Nanobody design against an Actinomycetota HIT domain-containing protein

The starting design is a 118-residue nanobody that sits against loops and strands of a HIT domain-containing protein from Actinomycetota. Every structure and outcome here comes from a structural model, so the effects are plausible predictions that no experiment has checked.

Target sequence: MHRYPQVTVRLNPKWWPGTPGNLLVVPHAHHENLFDLPLDLAEPLHRATRDAAIALKRALDCEGVSTRQHNEPAGHQDVWHYHVHVFPRYTDDGLYGSHGAWASAEEMSAMADRIRSAWPS

Starting nanobody: QVQLVESGGGLVQPGGSLRLSCAASGFTFSSYDMNWYRQVPGQGLEWVTSILSSGSEKYADSVKGRFTVSRDNPKSTVSLQMNSLKPEDTGVYYCMALNVLRDFIQHWGQGTQVTVSS

Structure prediction before any mutation:
Amino acid sequence: MHRYPQVTVRLNPKWWPGTPGNLLVVPHAHHENLFDLPLDLAEPLHRATRDAAIALKRALDCEGVSTRQHNEPAGHQDVWHYHVHVFPRYTDDGLYGSHGAWASAEEMSAMADRIRSAWPS
Amino acid sequence: QVQLVESGGGLVQPGGSLRLSCAASGFTFSSYDMNWYRQVPGQGLEWVTSILSSGSEKYADSVKGRFTVSRDNPKSTVSLQMNSLKPEDTGVYYCMALNVLRDFIQHWGQGTQVTVSS
């Protein structure tokens, strides 16, 4: 999707039905979660998160953007490499009442093209 | 091609033990995080445990102290020792492999049935 020196932004293959286009901001170095994250990654991760959010708004004309990052099982962590979700939001989109679903290869390619074309310079 | 094959499921009485195994092929096993999930009847897919490429182990609260995950990188296998089994542990257990630095594509096995019943 988009690569920085210390961070990569990827399209998540799993989308919420009302809010397609879930991005993942992932540091190249392995850190389990927020508690293990060194502060020198804070600026690179935030920069990539911000650029990703801007790209979503440009590509999808969404009404809002949410970011989520999960820590420990009670915080819904089940992937043990720090990552931030960045995804579009719409009024009454039913996010908290929905289950994620897998996007097809065609859906992934089309969404990736839209978002890549809208990436901030 | 990536292939994951689970084995070791079966019928066991409450309080009993089972050991599950997952044989992997088609990728560099040592660089992947390995995960166990279960499908409980009438419920969705539930994360159970992970063993990271570093060897670090993570457990859901419902299985801590009863289940132990391990990996054998030379043999490309991950194992799950399940002790003190409860009826609530009944389900189809799936092995999943993931390398977040490559992509977020989850590679799943076909599952092995575990039934805990008197």

Residues are numbered sequentially along each chain, without an antibody numbering scheme. The nanobody's framework and CDR2 meet the target's loop residues E32, P73, D78 and W80. Its CDR3 reaches strand residues R10, L24 and V26, along with H28, V79, H81, H83 and W102. Each candidate makes replacements in the incumbent, the best design so far, and is compared with it.

1. In the nanobody's CDR3, L101 packs against target H28 and H81 and makes a backbone hydrogen bond to R10, while F104 lies on target L24, V26 and H83. What follows from L101W with F104I?

Result: The pair is predicted to be very harmful, and the model cannot place the nanobody reliably. Tryptophan may crowd the histidines, or isoleucine may cover too little of the hydrophobic strand surface.

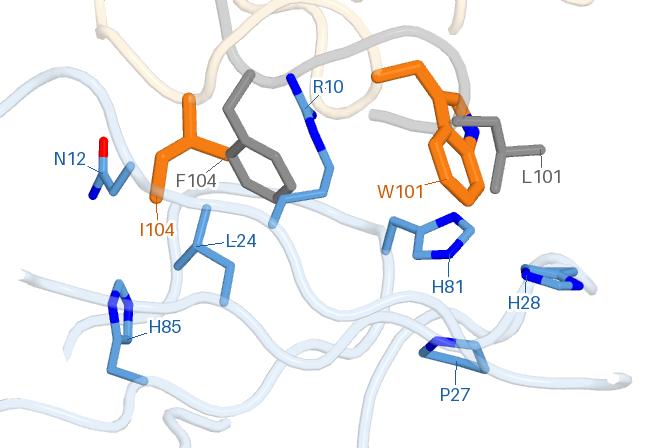
Binder F104I and L101W near target R10, L24, H28 and H81, with old side chains gray, new ones orange and target residues blue. Throughout, dashed lines are the polar contacts of just the one model drawn; the text goes by what most predictions agree on, which may be fewer bonds.

2. In CDR2, S56 has no stable contact, whereas K58 forms a salt bridge with target E32 and rests against W80. How do S56K and K58V fare?

Result: The calculation strongly disfavors them and settles on no clear docking. Valine cannot form the salt bridge, and a lysine two positions away probably cannot take it over.

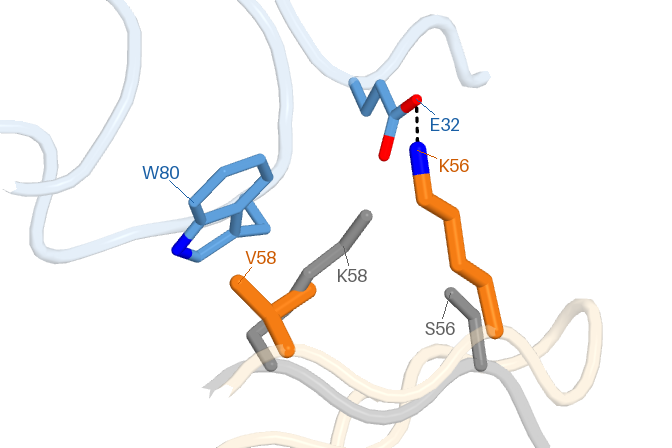
Binder K58V and S56K with target E32 and W80.

3. CDR3 residue L98 packs against target V79. What happens when L98F accompanies S56D, at the noncontacting CDR2 position?

Result: This candidate ranks lower, with an uncertain placement. The ring may be too bulky beside V79, though the added negative charge could also be responsible.

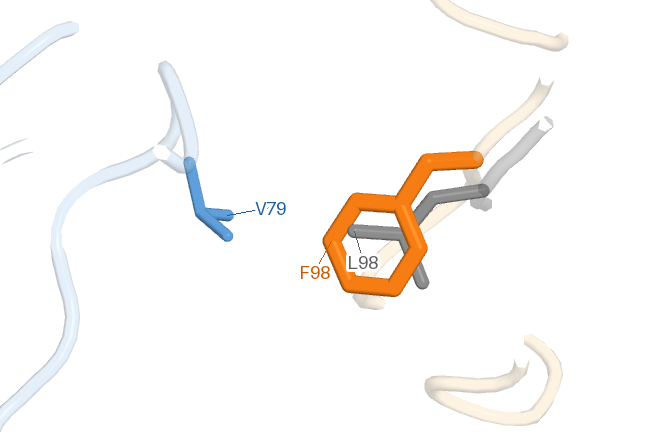
Binder L98F beside target V79.

4. Binder K58 pairs with target E32 and touches W80, and binder F104 covers L24, V26 and H83. What is the effect of K58S with F104G?

Result: The design falls far below the incumbent and has no dependable orientation. It probably loses both a charge pair and a broad hydrophobic contact, whose separate costs are unknown.

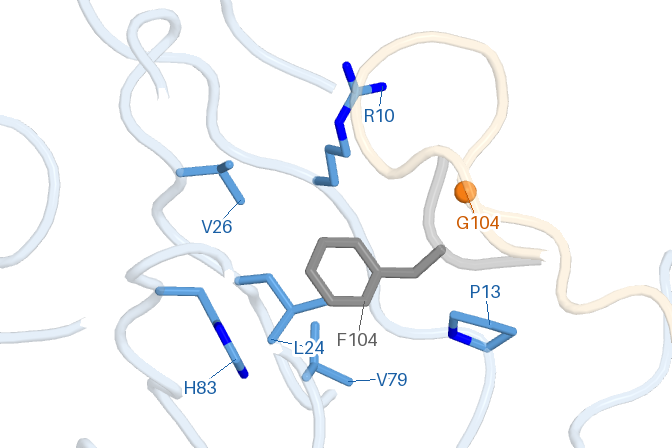
Binder F104G, superimposed on the incumbent's pose, with target R10, L24, V26, V79 and H83.

5. S56N changes the free CDR2 serine, and L98G changes the leucine lying against target V79. Where does this candidate rank?

Result: It ranks lower, and its interface is unresolved. Glycine leaves no side chain to meet V79. Together with candidate 3, this suggests that leucine is about the right size, although both candidates also alter S56.

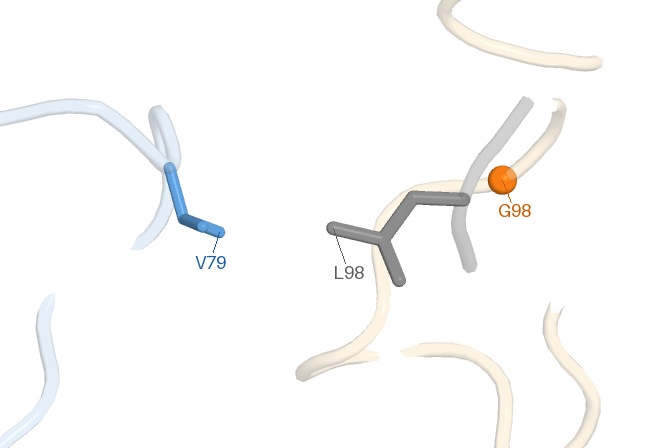
Binder L98G next to target V79.

6. CDR2 residue L52 rests on target W80, and CDR3 residue V100 on target H81. What do L52I and V100I do?

Result: These conservative replacements are strongly disfavored, leaving the docking undetermined. Moving a branch point or adding one carbon keeps the hydrophobic chemistry, so these contacts may be sensitive to shape.

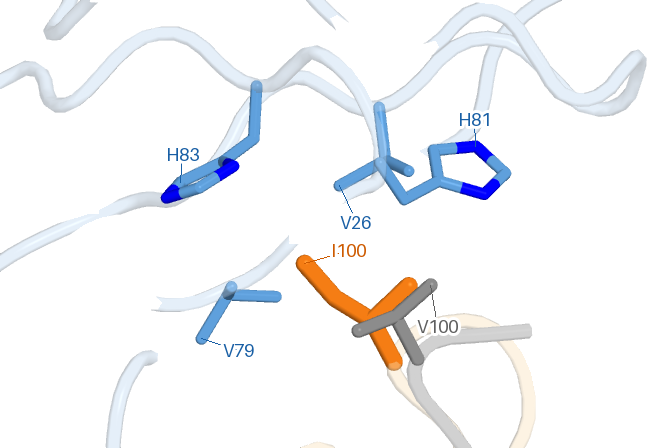
Binder V100I among target V26, V79, H81 and H83.

7. CDR3 residue R102 hydrogen-bonds through its backbone to target R10, and S56 has no regular partner. How does S56R with R102F compare?

Result: The combination is predicted to be harmful, and no trustworthy arrangement emerges. Phenylalanine could in principle make the same backbone bond, so the contacts do not explain the loss.

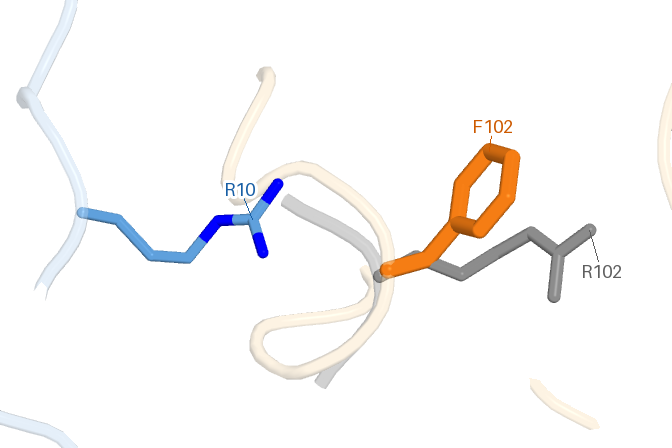
Binder R102F near target R10.

8. S56Y puts a ring at the noncontacting CDR2 position, and V100N puts an amide where valine meets target H81. What does the calculation make of them?

Result: It ranks them much lower and cannot fix the nanobody's position. Asparagine may be too polar for this spot. With isoleucine in candidate 6, the hint is that a small nonpolar side chain fits, though neither replacement is tested alone.

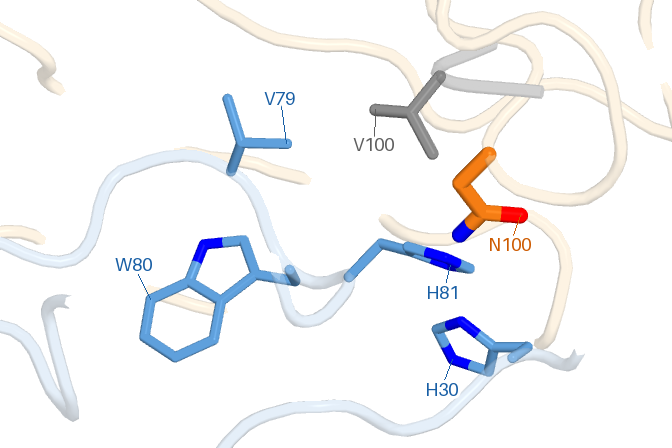
Binder V100N with target H30, V79, W80 and H81.

9. In CDR2, L52 lies against target W80 and Y59 only grazes target P73. What comes of L52I with Y59F?

Result: The pair is disfavored, again without a well-defined complex. L52I appears in two lower-ranking candidates, suggesting that branching close to the backbone suits W80 poorly, but the lost tyrosine hydroxyl may also matter.

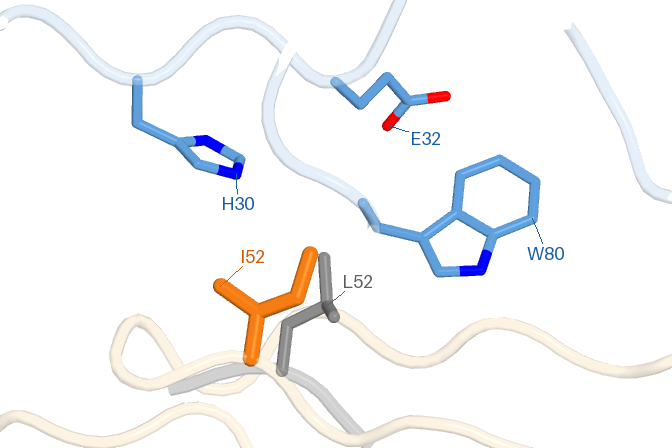
Binder L52I near target H30, E32 and W80.

10. CDR2 residue S50 brushes target D78 and W80, while binder F104 sits on L24, V26 and H83. How do S50R and F104E perform?

Result: A large drop is predicted, with no convincing placement. Glutamate would put a charge against the hydrophobic L24 and V26. Arginine might pair with D78 in principle, but may lack room where serine sat.

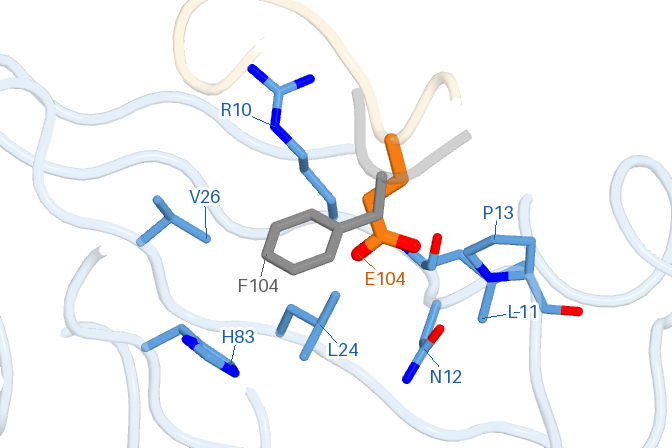
Binder F104E, overlaid on the incumbent's pose, with target R10, L24, V26 and H83.

11. Binder K58 contacts target E32 and W80, and CDR3 residue D103 lightly touches target R10. What is the outcome of K58M with D103S?

Result: The candidate ranks far lower, and its docking is unclear. Methionine keeps much of lysine's length without its charge. All three K58 replacements accompany large losses, which points to the salt bridge, although D103S also removes a charge near R10.

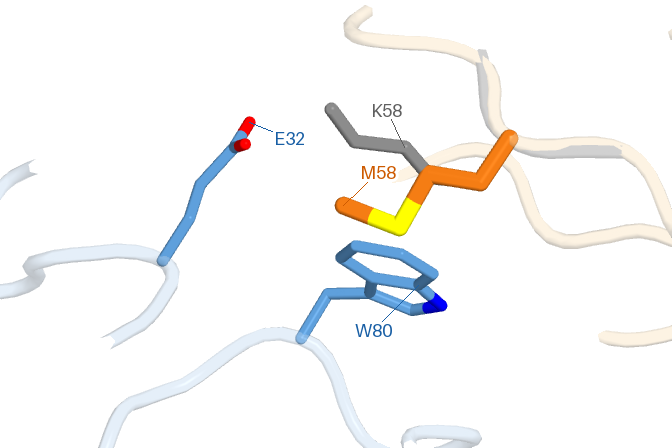
Binder K58M, overlaid on the incumbent's pose, with target E32 and W80.

12. Binder L101 contacts target H28 and H81 and has a backbone bond to R10, while CDR3 residue Q106 packs against target W102. What follows from L101N with Q106M?

Result: The pair is predicted to be helpful, and both replacements enter the incumbent. N101 loses the R10 bond and only skims target H28, H30 and H81. M106 keeps the W102 contact, and binder F104 gains one with H81. Methionine may suit the indole ring better than an amide does, or asparagine may let CDR3 settle differently. Neither can be credited alone.

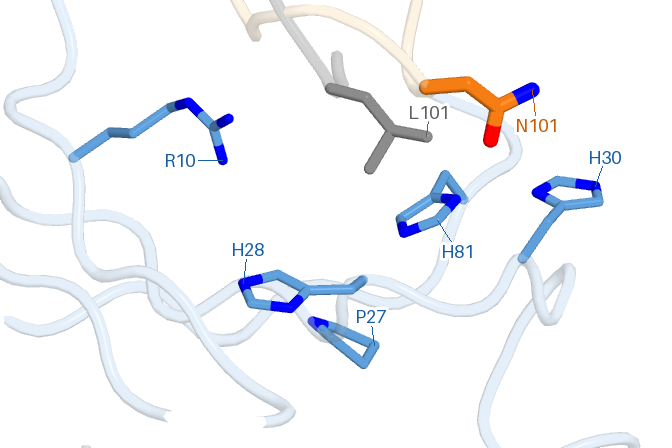
Binder L101N near target R10, H28, H30 and H81.

13. Binder F104 now touches target R10, L24, V26, V79, H81 and H83, whereas CDR2 residue E57 has no persistent contact. How do E57T and F104W compare with the incumbent?

Result: The calculation favors them, and both are carried forward. W104 keeps those partners except H81, and T57 stays off the target. Since isoleucine, glycine and glutamate at 104 all appear in much poorer candidates, the patch seems to suit a broad aromatic ring. The contacts alone do not explain the gain, and E57T may contribute.

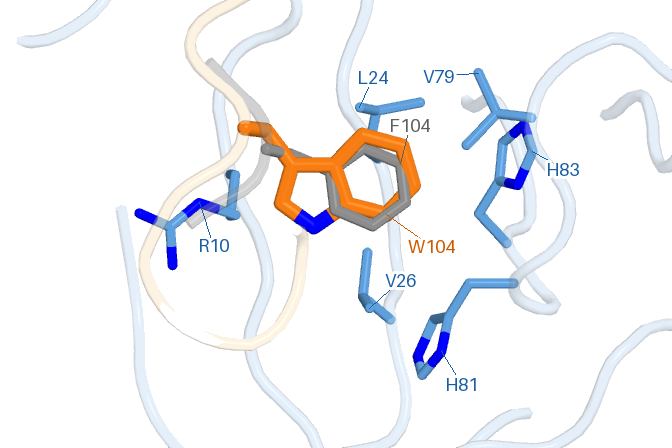
Binder F104W among target R10, L24, V26, V79, H81 and H83.

14. Binder L98 and V100 still pack against target V79 and H81, respectively. What happens with L98E and V100Y?

Result: They are predicted to be very harmful, and the complex loses definition. Glutamate brings charge to a hydrophobic contact, and tyrosine needs much more space than valine. Either fits the earlier hints that these positions suit their original aliphatic residues.

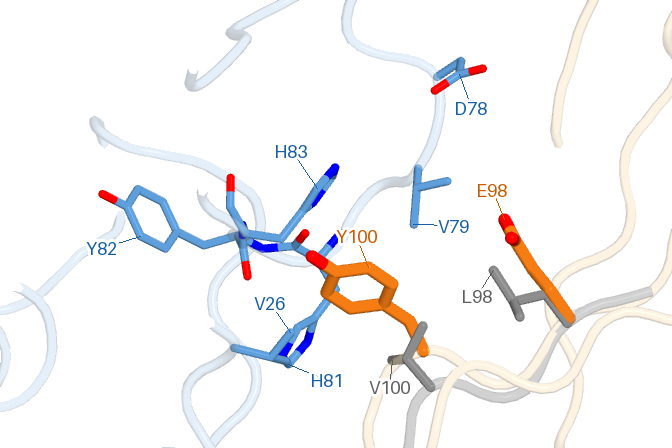
Binder V100Y and L98E, superimposed on the incumbent's pose, with target V26, D78, V79, H81 and H83.

15. Binder L52 meets target W80, and binder W104 spans R10, L24, V26, V79 and H83. Where do L52P and W104V leave the design?

Result: It ranks much lower, with no reliable fit to the target. Valine is probably too small for the surface the ring covers, and proline may distort CDR2 as well as shortening its reach toward W80.

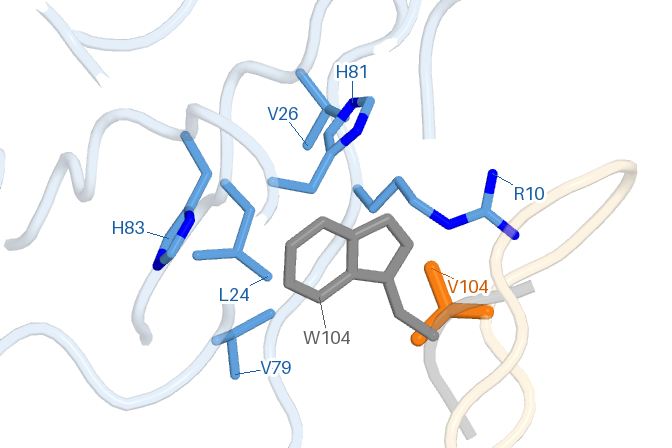
Binder W104V, superimposed on the incumbent's pose, with target R10, L24, V26, V79 and H83.

16. Neither S53 in CDR2 nor I105 in CDR3 keeps a contact with the target. What is the effect of S53K with I105E?

Result: This candidate ranks higher and becomes the incumbent. Neither new side chain makes a lasting target contact, but binder D103 gains a salt bridge and a backbone hydrogen bond with target R10. The effect appears indirect, perhaps through a shift in CDR3, and cannot be assigned to one replacement.

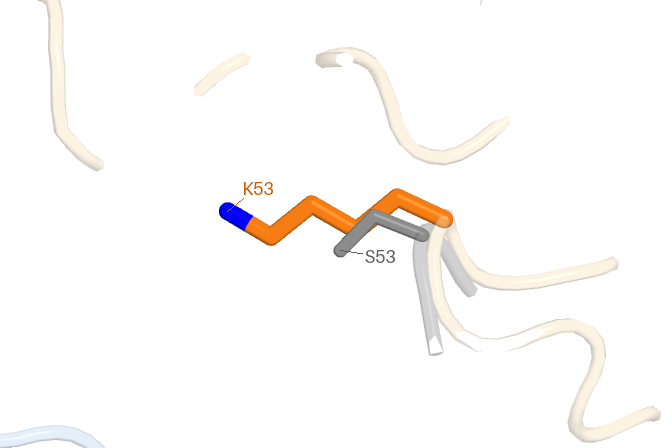
Binder S53K, with no target residue close enough to be drawn.

Candidate 16 is the best design overall, carrying S53K, E57T, L101N, F104W, I105E and Q106M. It ranks far above the start, and its predicted interface is of moderate confidence.

Final nanobody: QVQLVESGGGLVQPGGSLRLSCAASGFTFSSYDMNWYRQVPGQGLEWVTSILKSGSTKYADSVKGRFTVSRDNPKSTVSLQMNSLKPEDTGVYYCMALNVNRDWEMHWGQGTQVTVSS

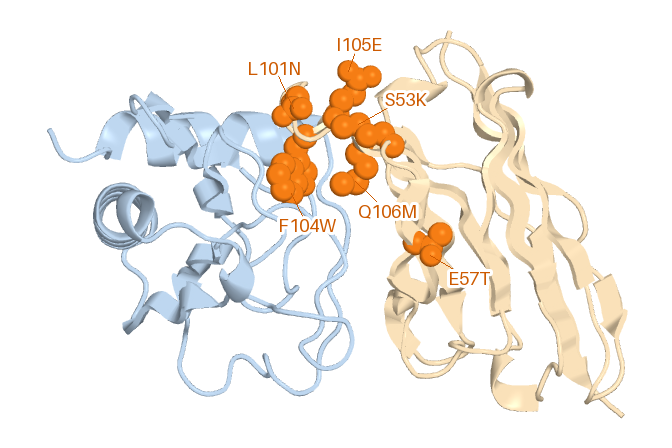
The final complex, with the target pale blue, the binder pale orange and side chains that differ from the start as orange spheres.

For this target, the predictions favor a large aromatic residue at binder position 104, over target L24, V26 and their neighbors. They favor two salt bridges, from binder K58 to target E32 and from binder D103 to target R10. Aliphatic side chains of the original size suit three further contacts: binder L52 on W80, L98 on V79 and V100 on H81.

The framework also carries the modelled interface. Binder Y37 hydrogen-bonds to target D78, W47 packs against P73, D78 and W80, and the backbone of G44 bonds to H99. Binder L45 and W108 join M106 in a nonpolar cluster around target W102. The framework positions are never varied, so their alternatives are unknown.

The predictions argue against small or charged residues at binder position 104, loss of the positive charge at 58, and changes of shape or polarity at 52, 98 and 100. Position 101 tolerates a small polar residue, and positions outside the interface may help indirectly. Because every candidate pairs two replacements, each preference remains an inference.